# Shaping a nanobody against a bacterial deaminase

The target is a bacterial deaminase, or possibly one domain of it: MRDLVYYVATSLDGFVAGPRGEVDDFALDPRLLAELFERYPETCPAHLRGPLGVTGDARRFDTVVMGARTHQPALDAGLTSAYPHLDQHVVTHRELPDDPSVTRVEGDVVAHVTALRSAPGRDIWLCGGGDLAGQLVDLVDELQLKVNPVLLGEGVPLARLGYAGRAWRLADVERLPGDVVLLTYRRRDEGTS

The starting binder is a nanobody of 125 residues: DVQLVESGGGLVQPGGSLRLSCAASGFISGIKSMGWFRQAPGKEREFIGAIIIPLGVIYYAISERGRFTISRDNSKNTLYLQMNSLRPEDTAVYYCAAERRWHGFYFGQKSFDYWGQGTLVTVSS

Here is the predicted structure of the unmutated complex.
């Protein structure tokens, strides 16, 4: 099966954006971006690969799943999508412009992503946001959290969930430039100890 | 409170060149990008390009064909637009804009918080 990897920036206190979707407090550091896009060149928006000097081939993901709010900034800028080099799955009830790399997902998103995880391919990048991550949390195999050195106090939570403990296993910790820490957690399988 | 003042507009013949300046003043700490837009009569404001200040990266609108060059004097907080091989369709009011609240590598008119008054460029024989 393909891994579903939730790879996202977060504040120290667990928010992926401010309450109106603000991301301006997250690190914007050239050394950080160089390392992030060397790790996963495929996560650089296509229109920025040239300006940022990103030339590497995809290292892990061939597919991205995102919600409407995550997709919208590209549309607002006059693009049809941000990641035409990936198979893009956008969860929305709204019409989208024609784009051969984009699949519009409406209806049962859990069933849709379950089918993706079972199909042949490379790993799947869950880009966000917190509502979609909450809906898919039980399908996520790995969390990669780019913890930024900021407290937001409120905002869009990492995963919008009701209270229920879900335990994860720490797989890796890496210091990145800009006082960012990359935390990697994998899902605990019951009965595998 | 950021203030942006454009200068350098005027009348120029087709094929000519013009250099626009945008001086930034006031509370400029924390500005994430500065850019240029233009608005021809009867048209919507059109993005030309921007510099992402923390990265030192310049992004141009795809419709620009390399005739325009953006640069910035870091010591004077001044943004420049060098325009070459000017055509009558380049006639427009040119606006400087600045972004404080970062919007994630997408440059629409709504991404910019501060605007100058504009400088008129007329390309005519």
């Amino acid at each position: 099966m393909r891994d579903l990897v939730y790879y996202v920036a977060t504040s120290l206190d667990g928010f992926v954006a401010g309450p109106r979707g603000e991301v301006d407090d997250f690190a914007l550091d050239p050394r950080l971006l160089a390392e992030l896009f060397e790790r996963y060149p495929e996560t650089c928006p296509a229109h920025l690969r040239g300006p940022l000097g990103v030339t590497g081939d995809a290292r892990r993901f061939d597919t991205v799943v995102m919600g409407a709010r995550t997709h919208q900034p590209a549309l607002d800028a006059g693009l049809t999508s941000a990641y035409p080099h990936l198979d893009q799955h956008v969860v929305t009830h709204r019409e989208l412009p024609d784009d051969p790399s984009v699949t519009r997902v409406e209806g049962d998103v859990v069933a849709h992503v379950t089918a993706l995880r079972s199909a042949p391919g490379r790993d799947i990048w869950l880009c966000g946001g917190g509502d979609l991550a909450g809906q898919l949390v039980d399908l996520v195999d790995e969390l990669q959290l780019k913890v930024n050195p900021v407290l937001l106090g409120e905002g869009v939570p990492l995963a919008r969930l009701g209270y229920a403990g879900r335990a994860w296993r720490l797989a890796d910790v890496e210091r990145l430039p800009g006082d960012v820490v990359l935390l990697t957690y994998r899902r605990r399988d019951e009965g595998t100890s | 409170d950021v203030q942006l003042v454009e200068s350098g507009g005027g009348l120029v013949q087709p094929g000519g060149s013009l250099r626009l300046s945008c001086a930034a003043s006031g509370f400029i700490s924390g500005i994430k990008s500065m850019g240029w837009f233009r608005q021809a009569p009867g048209k919507e404001r059109e993005f030309i390009g921007a510099i992402i200040i923390p990265l030192g990266v310049i992004y141009y609108a795809i419709s620009e064909r390399g005739r325009f060059t953006i640069s910035r004097d870091n010591s004077k907080n001044t943004l420049y637009l060098q325009m070459n091989s000017l055509r009558p369709e380049d006639t427009a009011v040119y606006y400087c804009a600045a972004e404080r609240r970062w919007h994630g590598f997408y440059f629409g008119q709504k991404s910019f918080d501060y605007w100058g008054q504009g400088t008129l460029v007329t390309v005519s024989s």

The site on the target combines nonpolar residues, including L28, L33, L48, P73 and L79, with H47 and several aspartates. From the nanobody's CDR2 loop, P54 and L55 meet target L28, while V57 and Y59 lie along the stretch from target H47 to L52. In CDR3, W102 rests on target D24 and L28, F105 sits among three leucines, and Y106 lies between target H47 and the region around P73. Both chains are numbered sequentially, without an antibody numbering scheme.

All structures and binding effects described here are computed, not measured.

## Round 1: S33D, I52M, P54V

Binder S33 has no stable target contact, I52 grazes target L28, and P54 rests against that leucine. Together the mutations are predicted to weaken binding, so the starting design stays. V54 keeps the L28 contact, M52 brushes target L48, and W102 gains target V23. These contacts do not explain the loss.

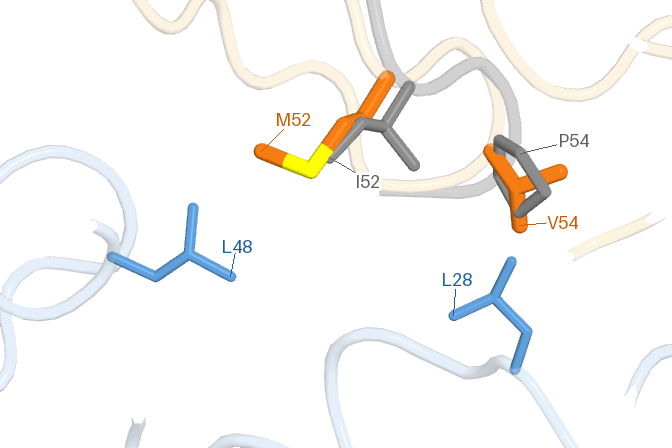
P54V and I52M beside target L28 and L48, with old side chains in gray, new ones in orange and target residues in blue. In every panel, a dashed line is a polar contact in that particular model; the text follows the consensus of the predictions, so the two can differ.

## Round 2: P54G, F105L, Y106E

P54 touches target L28. F105 contacts target L28, L33 and L48 and makes a backbone hydrogen bond to H47, while Y106 meets target H47, P73, A74, A77 and L79. Predicted binding is greatly reduced, and the variant, which has no reliable bound structure, is dropped. Removing two aromatic rings and placing a charge in a largely nonpolar patch are plausible causes.

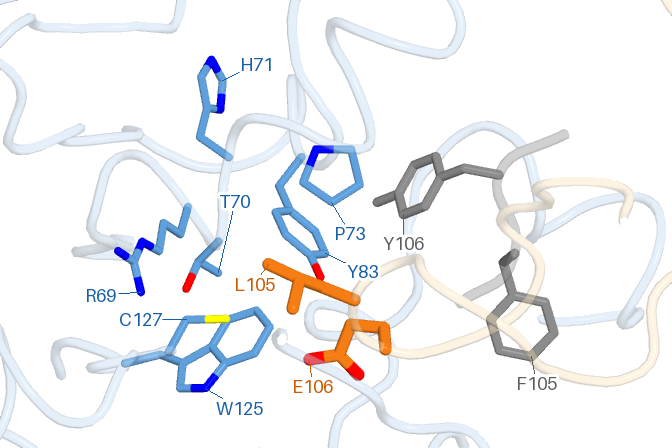
Y106E and F105L, overlaid on the earlier design's pose, with target residues including R69, H71, P73 and Y83.

## Round 3: I52L, L55Q, Y106F

I52 only skims target L28, whereas L55 covers target L28, D29, P30 and L33, and Y106 occupies the patch beside target H47. The variant is expected to be a much weaker binder and is set aside. It cannot be placed on the target with confidence, and this round alone cannot assign the cause.

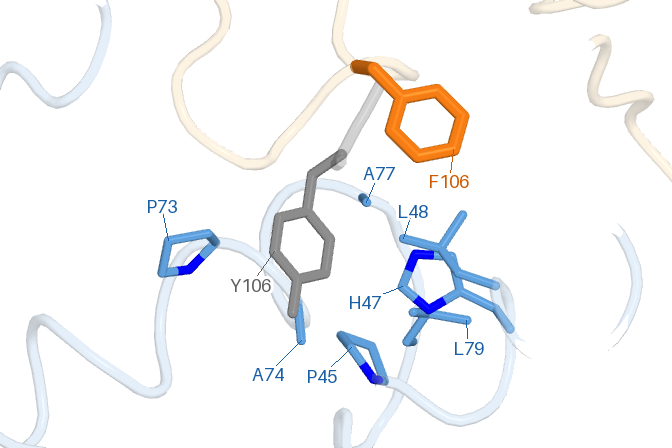
Y106F, overlaid on the earlier design's pose, with target residues including H47, P73, A74 and L79.

## Round 4: P54S, G104A, F107R

P54 lies against target L28, while G104 and F107 lightly touch target V23 and A77, respectively. The mutations are predicted to weaken binding sharply and are not kept. No dependable complex emerges. Since two of these positions make little contact, a change in loop shape may contribute.

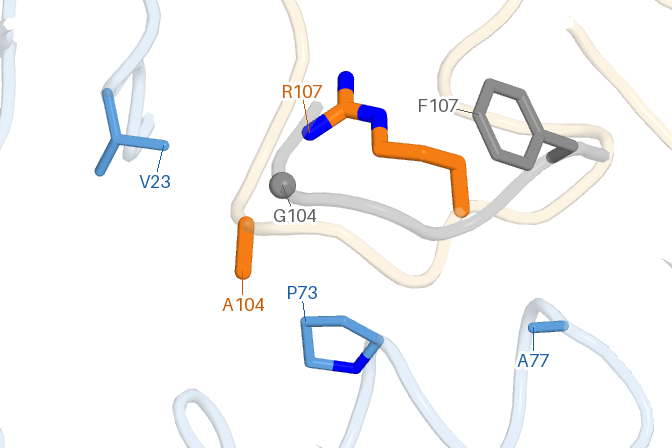
G104A and F107R with target V23, P73 and A77.

## Round 5: L55V, Y59F, Y106W

L55 sits by target L28 through P30 and L33, Y59 contacts target H47 and L48, and Y106 lies between target H47 and P73. Predicted binding is much reduced, leaving the starting design in place. No convincing binding mode is found. Valine may be too short or tryptophan too bulky, and the lost hydroxyl at 59 could also matter.

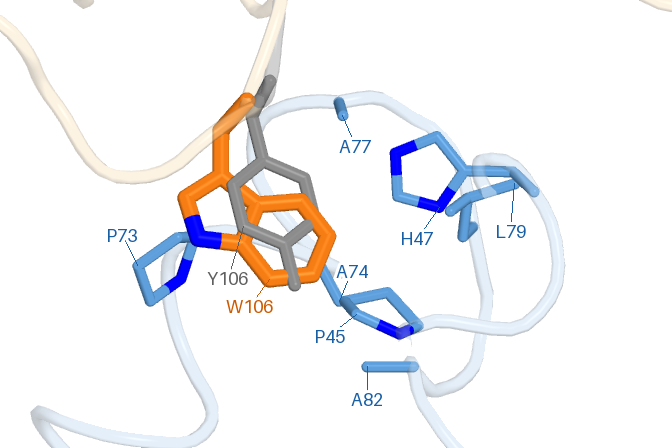
Y106W among target residues including P45, H47, P73 and L79.

## Round 6: Y106F

This single mutation removes the hydroxyl from Y106, which contacts target H47, P73, A74, A77 and L79. It is predicted to strengthen binding, and the variant becomes the best design so far.

F106 gives up target A77 but adds P45 and A82. A plain aromatic ring probably settles more easily into this mostly nonpolar pocket, since burying a hydroxyl is costly without a good hydrogen-bond partner. The loss in round 3 therefore points to I52L, L55Q or both.

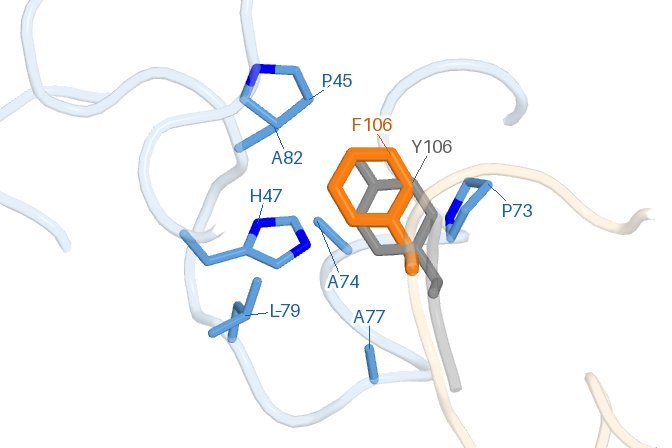
Y106F with target P45, H47, P73, A74, A77, L79 and A82.

## Round 7: I52M, P54V, V57A

I52 grazes target L28, P54 rests on it, and V57 touches target P51 and L52. Predicted binding is improved, and all three mutations are carried forward with F106.

M52 now lies against target L48, V54 retains target L28, and A57 keeps only target P51. The flexible methionine may fill nonpolar space, but I52M and P54V also appeared in round 1. Their effect may depend on the accompanying residues, and no single mutation can take the credit.

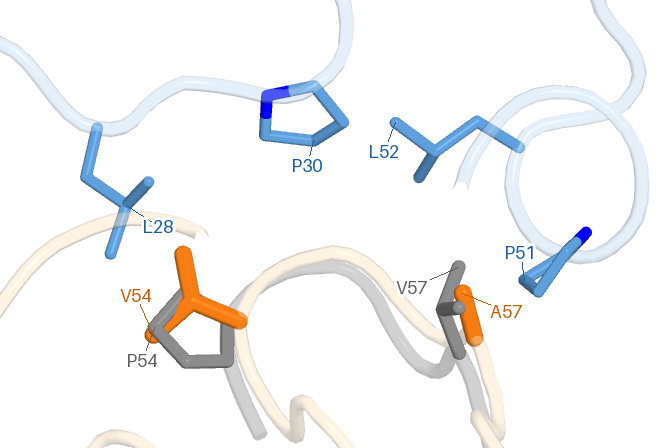
V57A and P54V with target L28, P30, P51 and L52.

## Round 8: L55V, I58V, F106S

L55 contacts target L28, P30, L33 and L52, I58 brushes target P51, and F106 fills its pocket beside target H47. A far weaker binder is expected, so the round 7 design stands. The bound arrangement is uncertain. Serine probably leaves the pocket underfilled, although L55V, also present in round 5, may share the blame.

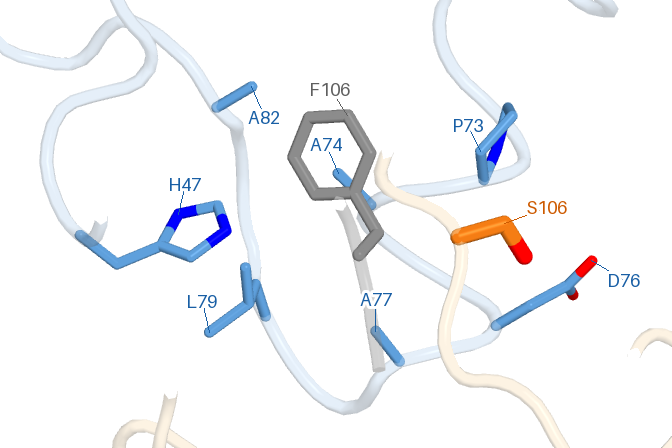
F106S with target residues including H47, P73, L79 and A82.

## Round 9: I31L, S33D, Q109E

None of these binder residues, two in CDR1 and one in CDR3, has a lasting contact with the target. Predicted binding is essentially unchanged, and the mutations are not adopted. The replacements also make no stable contact, which may be why two added negative charges are tolerated.

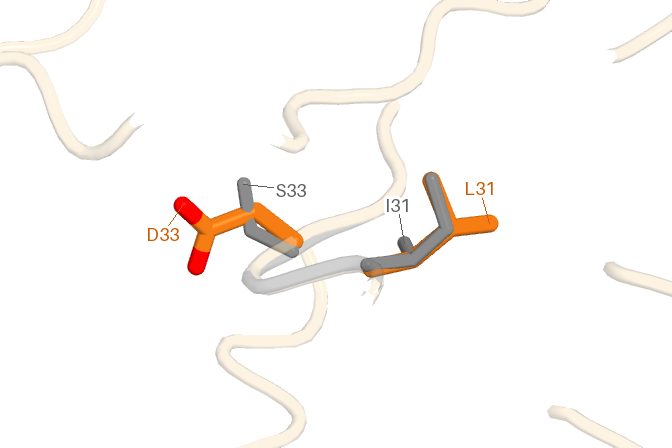
I31L and S33D, with no target residue near enough to draw.

## Round 10: G108A

A methyl group is added at binder G108, which has no stable target contact. Predicted binding stays about the same, and the round 7 design is retained.

A108 reaches target D76 and A77. W102 gains target V23 and a backbone hydrogen bond to D24, and F105 gains target L28. Meanwhile, L55, Y59 and F105 lose target L28, L48 and L33, respectively. The gains and losses appear to cancel.

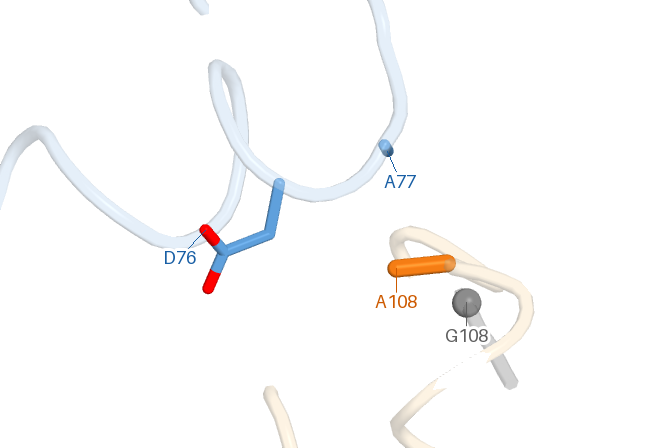
G108A beside target D76 and A77.

## Round 11: M52I, I58T, F106N

M52 rests on target L48, I58 skims target P51, and F106 sits in the pocket lined by target P45, P73 and L79. The combination is predicted to weaken binding greatly and is discarded. There is no trustworthy complex to inspect, but a small polar amide is probably a poor substitute for the ring at 106. The other mutations may contribute.

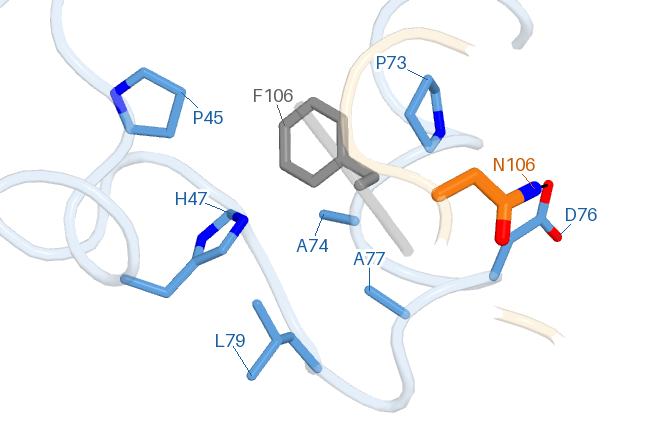
F106N with target residues including P45, H47, P73 and L79.

## Round 12: S33D, F106Y, Q109E

Binder S33 and Q109 make no persistent contact, while F106, in the pocket beside target H47, regains its hydroxyl. Predicted binding is reduced, and the best design so far is unchanged. Y106 keeps most of the pocket contacts but loses target P45. Because S33D and Q109E were tolerated in round 9, the hydroxyl is the likely cause, in agreement with round 6.

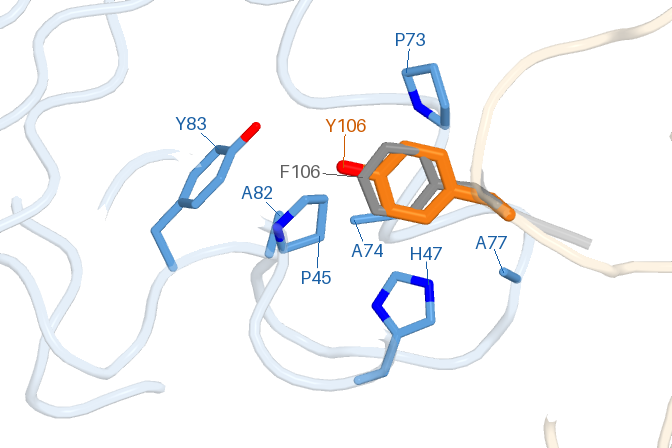
F106Y with target residues including P45, H47, P73 and A82.

## Round 13: E99T

E99, near the start of CDR3, has no stable contact with the target. The threonine variant is expected to be a much weaker binder and is not kept.

T99 makes no stable contact either. Elsewhere, binder I62 gains target L79 and F105 gains target F37, while Y59 loses target P51 and W102 loses target D24. These scattered shifts suggest that E99 helps position CDR3, though they do not establish how.

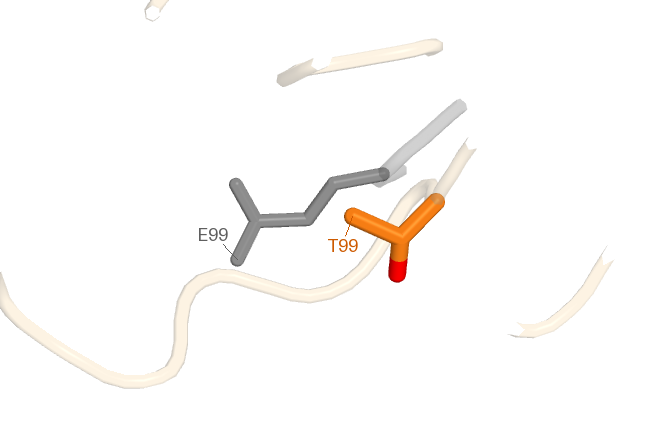
E99T, with no target residue close enough to show.

## Round 14: W102L, G104R, F106Y

W102 lies on target D24 and L28, G104 grazes target V23, and F106 occupies its nonpolar pocket. Predicted binding falls steeply, and the variant is dropped without a reliable bound structure. Tyrosine at 106 allowed a defined complex before, so the smaller side chain at 102 or the bulky, charged one at 104 probably adds to the loss.

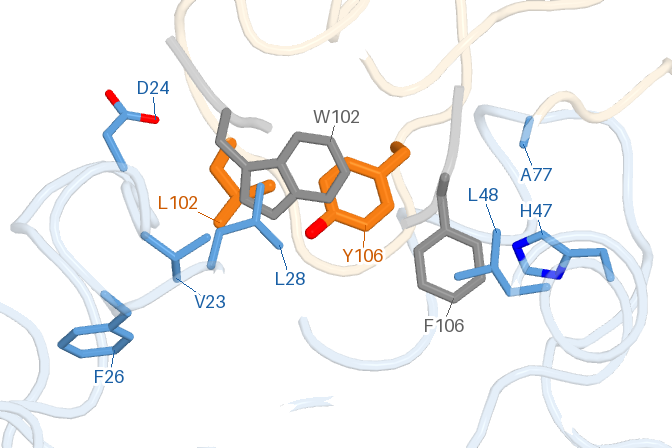
F106Y and W102L with target residues including V23, D24, L28 and H47.

## Round 15: G108A, Q109E, S111N

All three CDR3 residues lack stable target contacts. Their joint replacement is predicted to strengthen binding and gives a new best design so far.

A108 touches target D76, and the unmutated binder K110 now forms a salt bridge with that aspartate. E109 and N111 make no lasting contact. G108A alone left predicted binding about the same, so the combination may reshape the loop to bring the lysine's positive charge to the carboxylate.

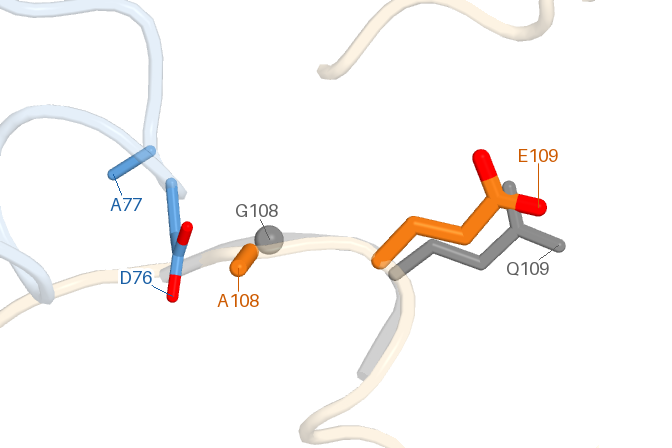
G108A and Q109E beside target D76 and A77.

## Round 16: L55K, Y59R, F105Y

L55 contacts target L28, P30 and L33, and Y59 meets target H47, L48 and P51. F105 lies against target L33, P45 and L48, with a backbone hydrogen bond to H47. Predicted binding is greatly reduced, and the mutations are rejected. No credible complex is found, plausibly because two positive charges and a hydroxyl now face mostly nonpolar surfaces.

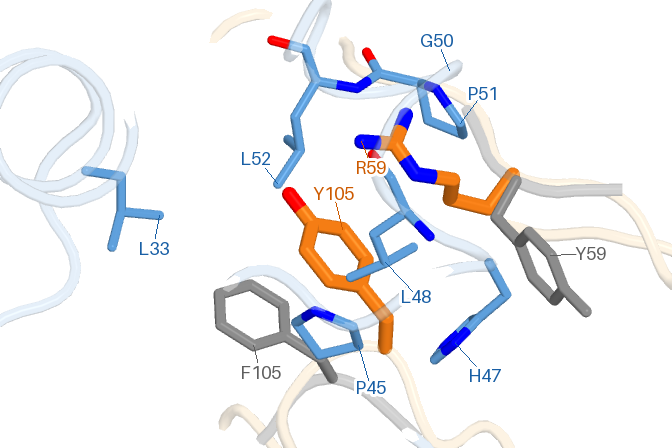
F105Y and Y59R, overlaid on the earlier design's pose, with target residues including L33, H47, L48 and P51.

## The final design: I52M, P54V, V57A, Y106F, G108A, Q109E, S111N

The round 15 design is the best overall and is expected to be a far stronger binder than the start, with a confidently modelled interface.

Its sequence is: DVQLVESGGGLVQPGGSLRLSCAASGFISGIKSMGWFRQAPGKEREFIGAIMIVLGAIYYAISERGRFTISRDNSKNTLYLQMNSLRPEDTAVYYCAAERRWHGFFFAEKNFDYWGQGTLVTVSS

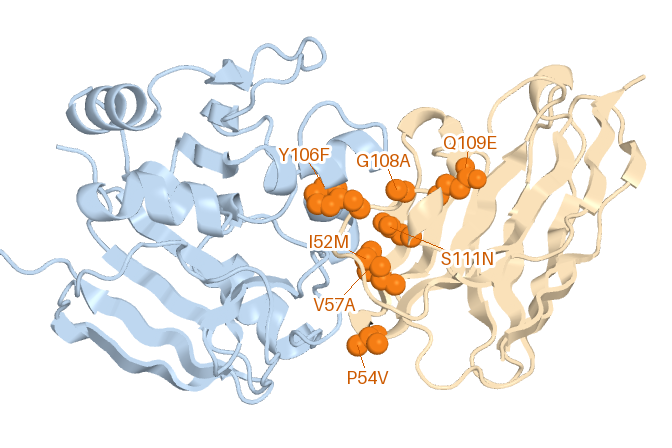
The final complex, with the target in pale blue, the binder in pale orange and side chains that differ from the start as orange spheres.

## What this target wants from a binder

The predictions favor a nonpolar, aromatic core. The clearest preference is for phenylalanine at binder position 106, against target P45, H47, P73, A74, L79 and A82. Binder W102, F105 and Y59 supply further rings against the target surface around L28, H47 and L48, and L55 covers target L28, P30 and L33. These four were mutated only in combinations, so their individual importance is inferred. Nonpolar M52, V54 and A57 are favored as a set.

Around this core, the favored design pairs positive side chains with target aspartates: R101 with D24, and K110 with D76. The latter pairing appears when A108, E109 and N111 are introduced together.

The predictions disfavor a hydroxyl on the ring at 106, along with combinations that put polar or charged residues at 55 or 106, shorten L55, replace G104 or remove the interface rings. They also favor keeping E99, even though it makes no stable contact with the target.